User: The target is small ribosomal subunit protein bS18 from the PVC group: MSTKGKSSRGKARRRGLRIAEQLGEIDYRDVELLKKFTTESGKILPQRITGVTAKQQRQIKRAIRRARVMGLLP
The starting binder is this nanobody: QVQLVESGGGLVQAGGSLRLSCAASGFTDNTDSMYWYRQAPGKEREWVAAISKTSSYTRYADSVKGRFTISRDNAKNTVYLQMNSLKPEDTAVYYCNVFLSDSGGIIDAYWGQGTQVTVSA

The two are predicted to dock like this:
Amino acid sequence: MSTKGKSSRGKARRRGLRIAEQLGEIDYRDVELLKKFTTESGKILPQRITGVTAKQQRQIKRAIRRARVMGLLP
Amino acid sequence: QVQLVESGGGLVQAGGSLRLSCAASGFTDNTDSMYWYRQAPGKEREWVAAISKTSSYTRYADSVKGRFTISRDNAKNTVYLQMNSLKPEDTAVYYCNVFLSDSGGIIDAYWGQGTQVTVSA
């Protein structure tokens, strides 16, 4: 069920769209975005949890690994 | 109660400039990147620019490099898009966007309602 009818969230938010459809470019320097795809301990979340496409999951993994090499992530 | 409100759109002649603003509210001290997207009639929404919380990282779509500049004022929780040398193909609804995690770790995308930019030949 969509909750779009509830005024407290306003029209600025679009629920019900999958994150895969809304996720744009994945760049290793965008640390704030990459952290959202890791656990508190820094482990990369599996695709079934992230809900992204297989292609996006590979892009996230590559970006996180590259960020670790560059010292941007632990 | 996350809210993103875009403003600054309008009608401008080719070669002109506009400055878009995105005022954000309802989320706290979390360091989050913010983004501009646009959607032209009959086309899919496309990414335009990204900026990190501290502005240490900015990135632009190839179609706007050298013409558009993203910036932010964290005291006002506002992100800007300075658009110079506008072309008719820049005509679109422009949206700002942020990805936030809730307390359960679910990642949601938040979008403003958009602001129309129209560039006349």
Where do they meet?

Reply: The binder's CDR1 and CDR2 face a charged patch comprising target E25, D27, R29, D30, E32 and K36. In CDR3, F99 and I107 cover a more hydrophobic surface around target I19, L23, L33 and F37. Numbering runs sequentially along each chain, without an antibody scheme. All structures and binding effects here are computed, and none is measured.

User: How would D to N at position 32 and Y to F at position 35 change the binder's engagement with the target?

Reply: They greatly weaken predicted engagement. In CDR1, D32 forms a salt bridge with target K36, and Y35 hydrogen-bonds to target D30. The substitutions remove the charge and the hydroxyl involved, and no reliable pose emerges. Either loss could be responsible.

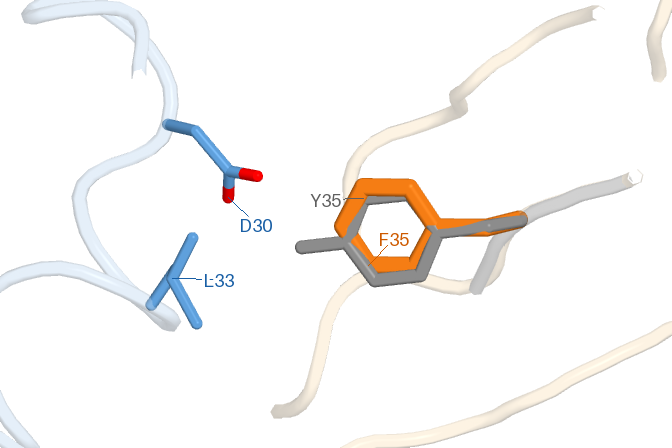
Y to F at position 35 is overlaid on the earlier pose, with the old side chain gray, the new one orange, and target D30 and L33 blue. Only one of the repeated predictions is pictured each time, with dashes for its possible hydrogen bonds; the description keeps to bonds found in a majority of the models.

User: Do S to N at position 33 and F to Y at position 99 give the target a stronger partner than the parent sequence?

Reply: No, a far weaker one is predicted, with no dependable placement. Binder S33 hydrogen-bonds to target D30 and E32, while F99 nestles among target I19, Q22, L23, L33 and K36. Both replacements are larger, so crowding is plausible at either position.

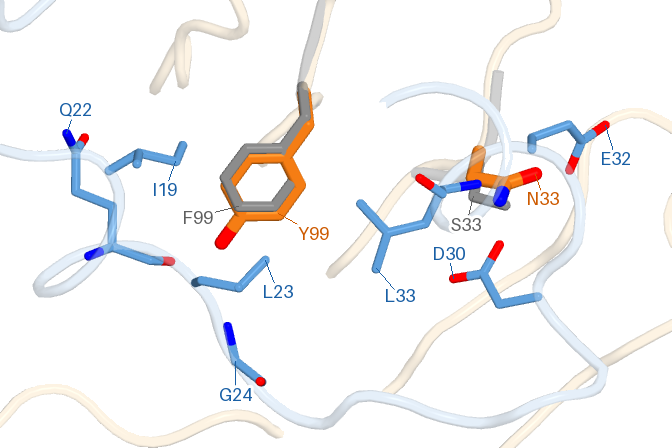
S to N at position 33 and F to Y at position 99 are overlaid on the earlier pose near target L23, D30, E32 and L33.

User: Is binding preserved, improved, or reduced following Y to Q at position 110?

Reply: Preserved, in the prediction. This CDR3 tyrosine only grazes target R13, and glutamine finds no lasting contact as the pose shifts. The ring apparently contributes little here. The parent sequence keeps Y110.

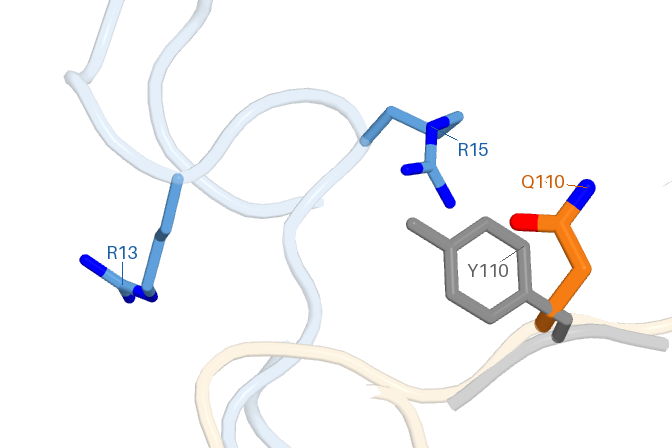
Y to Q at position 110 appears with target R13 and R15.

User: How would S to N at position 33 and Y to Q at position 57 change engagement?

Reply: They weaken modelled engagement sharply. Y57 in CDR2 lies against target D27, R29 and D30, offering a broad surface that glutamine lacks. Asparagine may also disturb the hydrogen bonds of binder S33, but the pose is too uncertain to tell.

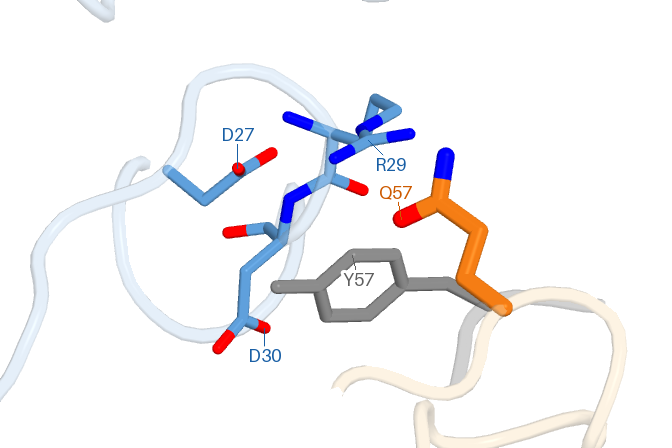
Y to Q at position 57 is overlaid on the earlier pose beside target D27, R29 and D30.

User: Does D to Y at position 108 make a stronger partner?

Reply: Yes, a stronger one is predicted. D108 in CDR3 forms a salt bridge with target R13. Tyrosine instead rests against target L17, and the pose shifts. Covering a hydrophobic loop residue may be worth more than a charge pair that competes with water. Y108 joins the parent sequence.

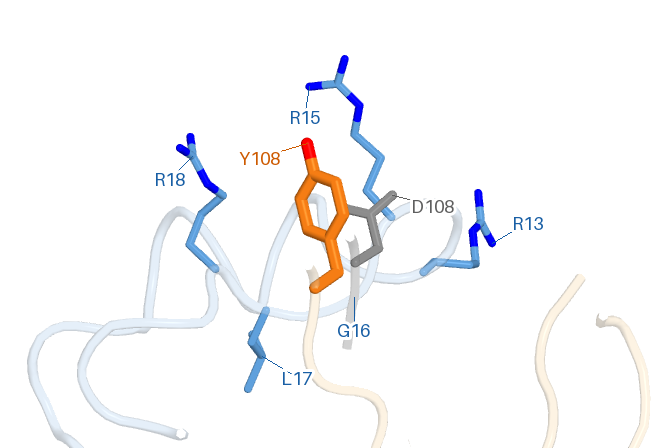
D to Y at position 108 appears with target R13, G16, L17 and R18.

User: Is binding preserved, improved, or reduced following I to V at position 107?

Reply: Predicted binding is reduced. Valine still touches target I19, K36 and F37, and even adds a backbone hydrogen bond with I19, so the contacts alone don't explain the loss. Being a carbon smaller, it may fill the space less well.

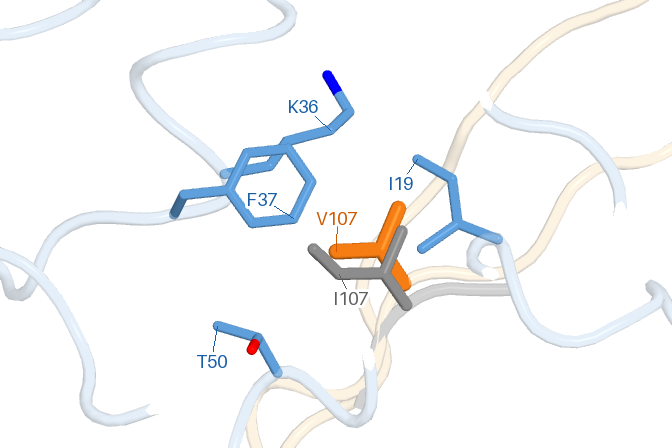
I to V at position 107 appears among target I19, K36, F37 and T50.

User: How would engagement change with S to T at position 33, S to E at position 103 and I to V at position 107?

Reply: It is predicted to weaken greatly, leaving no trustworthy pose. Binder S33 bonds to the acidic patch, whereas S103 in CDR3 has no stable contact. Valine is already unfavorable alone, but this step cannot apportion the larger loss.

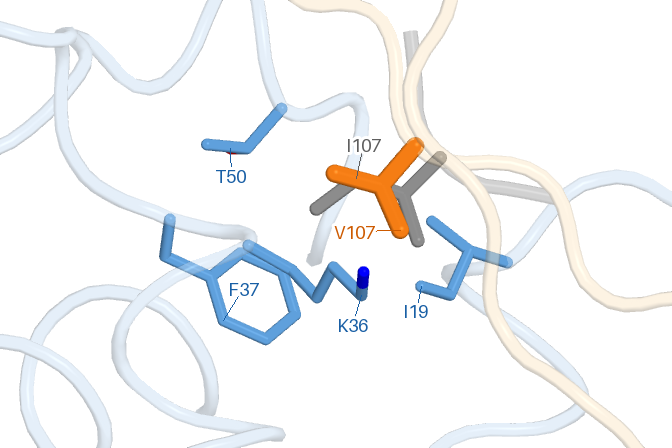
I to V at position 107 is shown near target I19, K36, F37 and T50.

User: Do I to Q at position 107 and Y to W at position 110 give the target a stronger partner?

Reply: No, a much weaker one in the model, which cannot place it reliably. Glutamine puts a polar amide where isoleucine meets target I19 and F37, a likely mismatch. Tryptophan also enlarges a ring that now leans on target R14, so either could contribute.

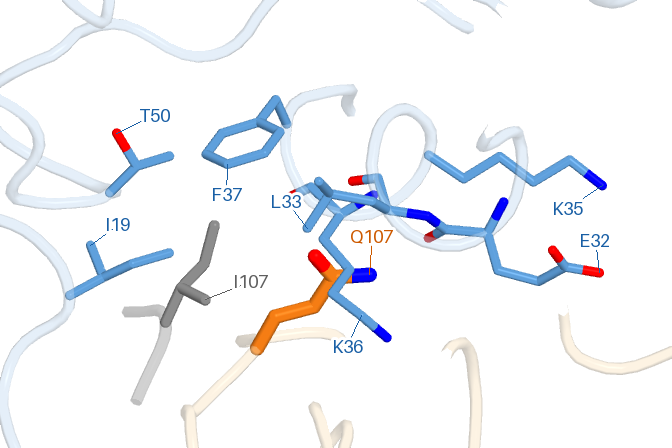
I to Q at position 107 is overlaid on the earlier pose among target I19, K36 and F37.

User: Is binding preserved, improved, or reduced following T to S at position 31, S to T at position 33 and S to A at position 101?

Reply: Greatly reduced, by prediction. In the parent sequence, T31 has no regular partner, S33 bonds to target D30 and E32, and S101 just brushes target K36. The variant has no clear pose to explain why such modest substitutions cost so much.

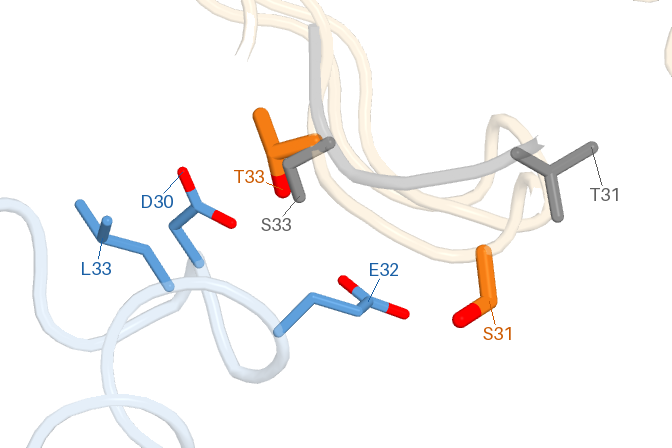
T to S at position 31 and S to T at position 33 are overlaid on the earlier pose near target D30, E32 and L33.

User: How would T to S at position 31 alone change engagement?

Reply: It leaves predicted engagement about unchanged. Serine skims target E32, while binder K53 and Y57 lose their packing against target E32 and D27, respectively. This substitution alone therefore seems unlikely to explain the previous step. T31 stays.

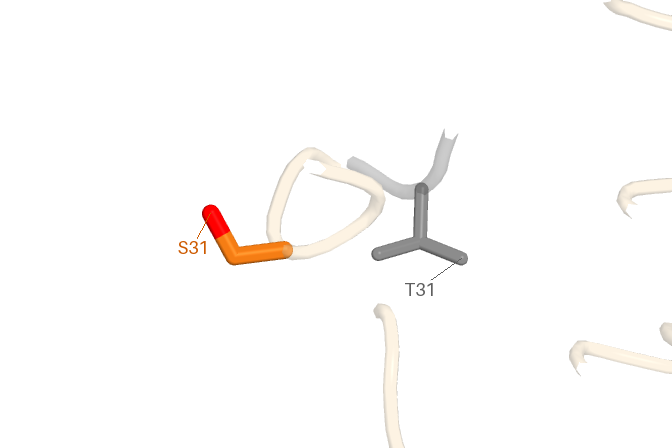
T to S at position 31 is shown with the old binder laid onto the new pose.

User: Do S to T at position 33, K to S at position 53 and S to A at position 101 make a stronger partner?

Reply: Yes, a stronger one is computed. T33 keeps the hydrogen bonds to target D30 and E32, adding packing against D30 and a backbone bond to E32. In CDR2, S53 hydrogen-bonds to target E32, which lysine merely rests against. A101 loses a faint contact with target K36, and framework R45 gains a hydrogen bond to target Q22.

Since T33 and A101 also occur in a poor variant, S53 may help accommodate them, though it is never tried alone. All three enter the parent sequence.

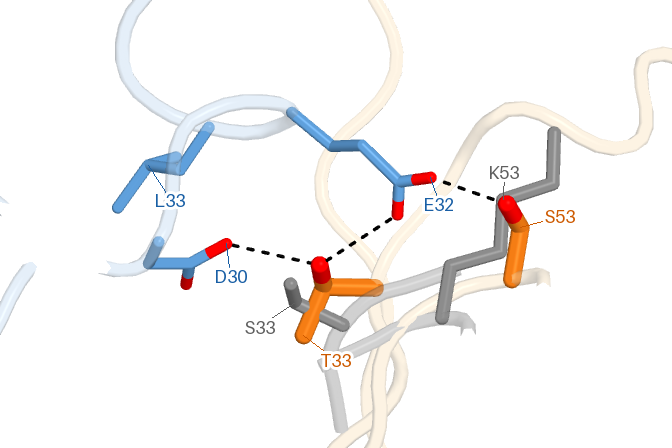
S to T at position 33 and K to S at position 53 appear with target D30, E32 and L33.

User: Is binding preserved, improved, or reduced following D to N at position 32 and I to A at position 106?

Reply: Improved, according to the prediction. N32 replaces the salt bridge to target K36 with a hydrogen bond, so the charge appears dispensable here. In CDR3, I106 hardly reaches target I49, whereas A106 bonds with it backbone to backbone. A smaller side chain may let the chains approach. Neither substitution is isolated, and both carry forward.

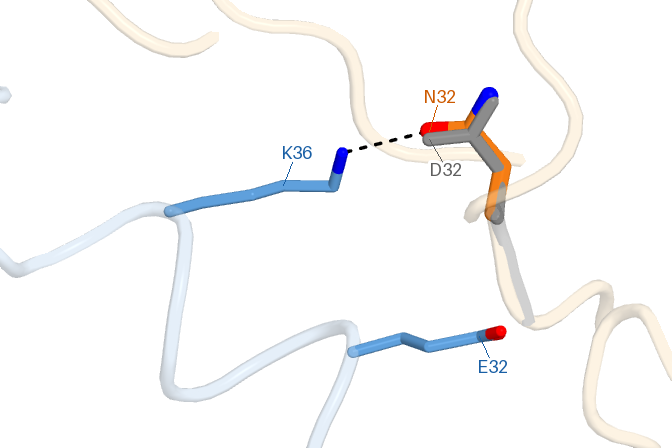
D to N at position 32 appears with target E32 and K36.

User: How would T to H at position 31, N to Y at position 32 and A to S at position 109 change engagement?

Reply: They weaken computed engagement severely. The pose moves, and although H31 gains a backbone hydrogen bond to target K36, Y32 loses asparagine's bond to that lysine. S109 gives up alanine's backbone pairing with target L17 and its packing on target Q22. These losses plausibly outweigh the gain.

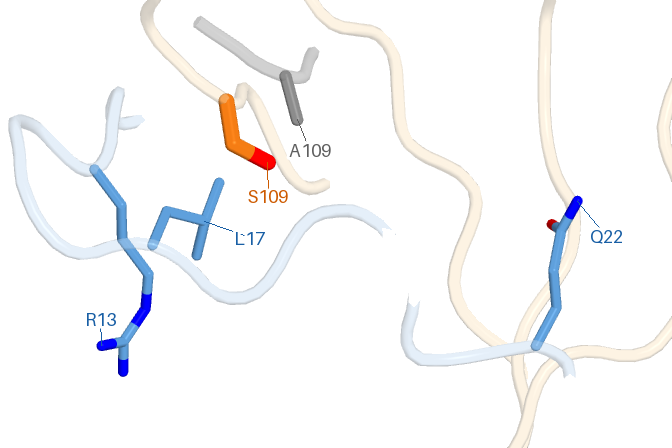
A to S at position 109 appears with target R13, L17 and Q22.

User: Do T to S at position 31, F to Y at position 99 and I to V at position 107 make a stronger partner?

Reply: No, a weaker one is expected. Binder position 31 stays peripheral, and Y99 trades packing on target Q22 for a hydrogen bond to its backbone. V107 lacks the backbone bonds that I107 now makes with target I19 and T50, as well as the T50 packing. That fits valine's earlier cost without clearing the other substitutions.

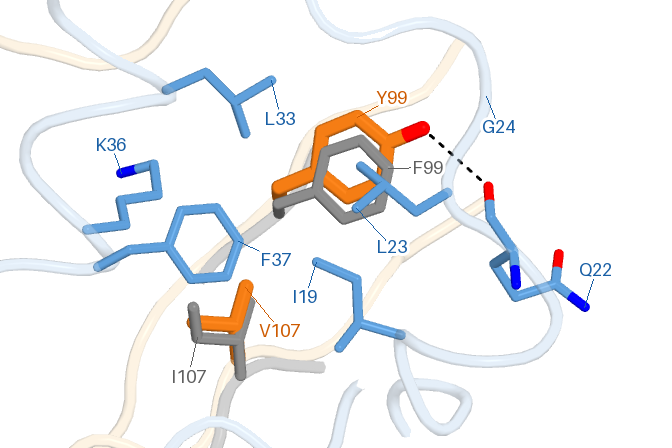
F to Y at position 99 and I to V at position 107 appear with target I19, Q22, K36 and F37.

User: Is binding preserved, improved, or reduced following A to L at position 109?

Reply: Predicted binding is greatly reduced. Leucine retains alanine's contacts with target L17 and Q22, but its neighbors suffer. I107 loses packing on target T50, Y108 on target L17, and framework W111 loses its hydrogen bond to target Q22. The added bulk probably keeps CDR3 from seating closely.

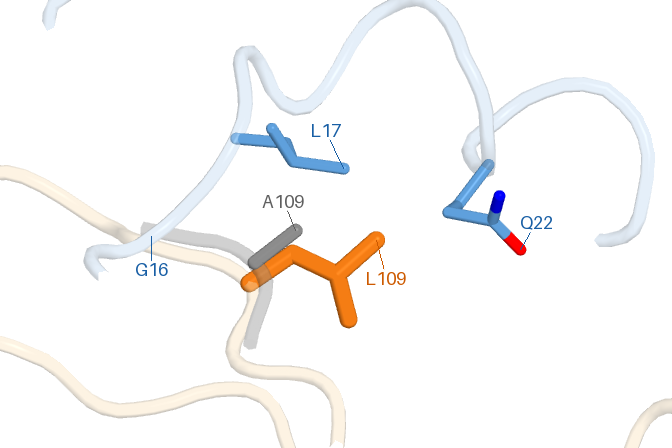
A to L at position 109 appears with target G16, L17 and Q22.

User: How would just F to Y at position 99 and I to V at position 107 change engagement?

Reply: They greatly weaken it in the model. The pose shifts, Y99 keeps only target L33, and V107 loses target I19. Binder Y108 and A109 also lose their hold on target L17. A hydroxyl and a shortened side chain may suit this hydrophobic surface poorly, though the contacts don't explain why the version with S31 suffers less.

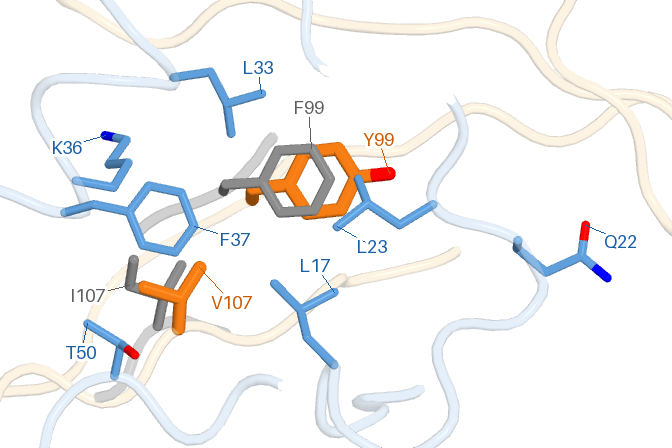
F to Y at position 99 and I to V at position 107 appear with target L17, L33, F37 and T50.

User: Do T to S at position 31, T to S at position 33 and Y to D at position 108 make a stronger partner?

Reply: No, the prediction is a weaker one. S31 remains marginal, and S33 keeps its hydrogen bonds but loses packing on target D30. Y108 spans target G16, L17 and R18, whereas aspartate reaches only G16. The backbone bonds of binder A106 and I107 also disappear, suggesting that the ring helps position the loop, though the substitutions aren't separated here.

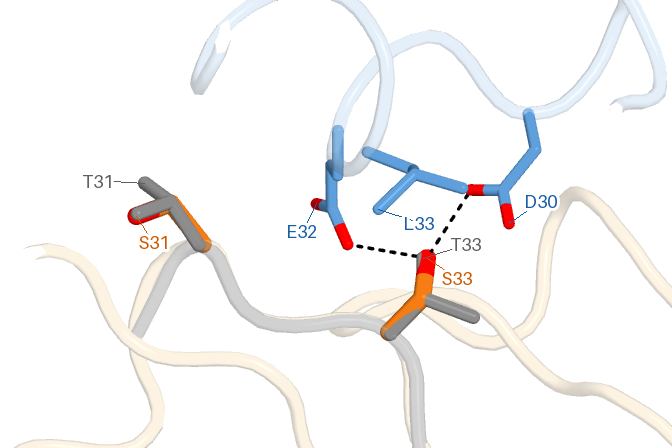
T to S at positions 31 and 33 appears with target D30, E32 and L33.

User: Which design is best overall?

Reply: It is the parent sequence carrying N32, T33, S53, A101, A106 and Y108: QVQLVESGGGLVQAGGSLRLSCAASGFTDNTNTMYWYRQAPGKEREWVAAISSTSSYTRYADSVKGRFTISRDNAKNTVYLQMNSLKPEDTAVYYCNVFLADSGGAIYAYWGQGTQVTVSA
Its predicted binding is far better than the starting design's, and its interface is modelled with confidence.

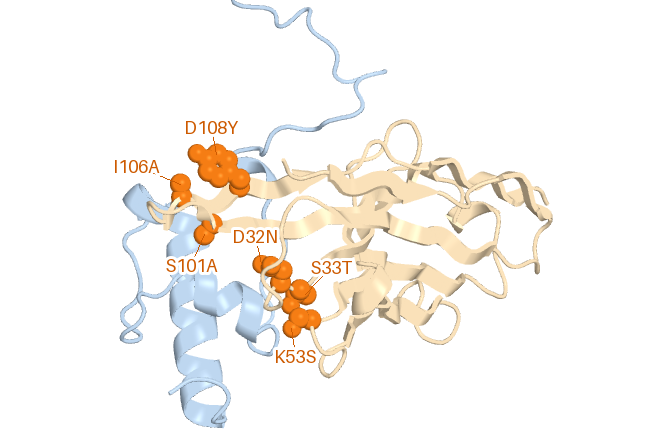
The final complex shows the target in pale blue and the binder in pale orange, with side chains that differ from the start as orange spheres.

User: What does this target want from a binder?

Reply: The predictions favor a closely seated CDR3. F99 and I107 supply hydrophobic packing around target I19, and aromatic Y108 covers target G16 to R18. Small alanines at binder positions 106 and 109 accompany backbone pairing with target I49 and L17, while W111 bonds to target Q22.

At the charged patch, they favor compact hydrogen-bonding residues in combination: N32 for target K36, T33 for target D30 and E32, and S53 for E32. Binder Y35 and Y57 add further contacts, and R59, never varied, pairs with target E25 and D27.

They disfavor valine at binder position 107, aspartate at 108 and bulky leucine at 109. N33, F35, Q57, Y99 and Q107 also warrant caution, although each appears only alongside other substitutions.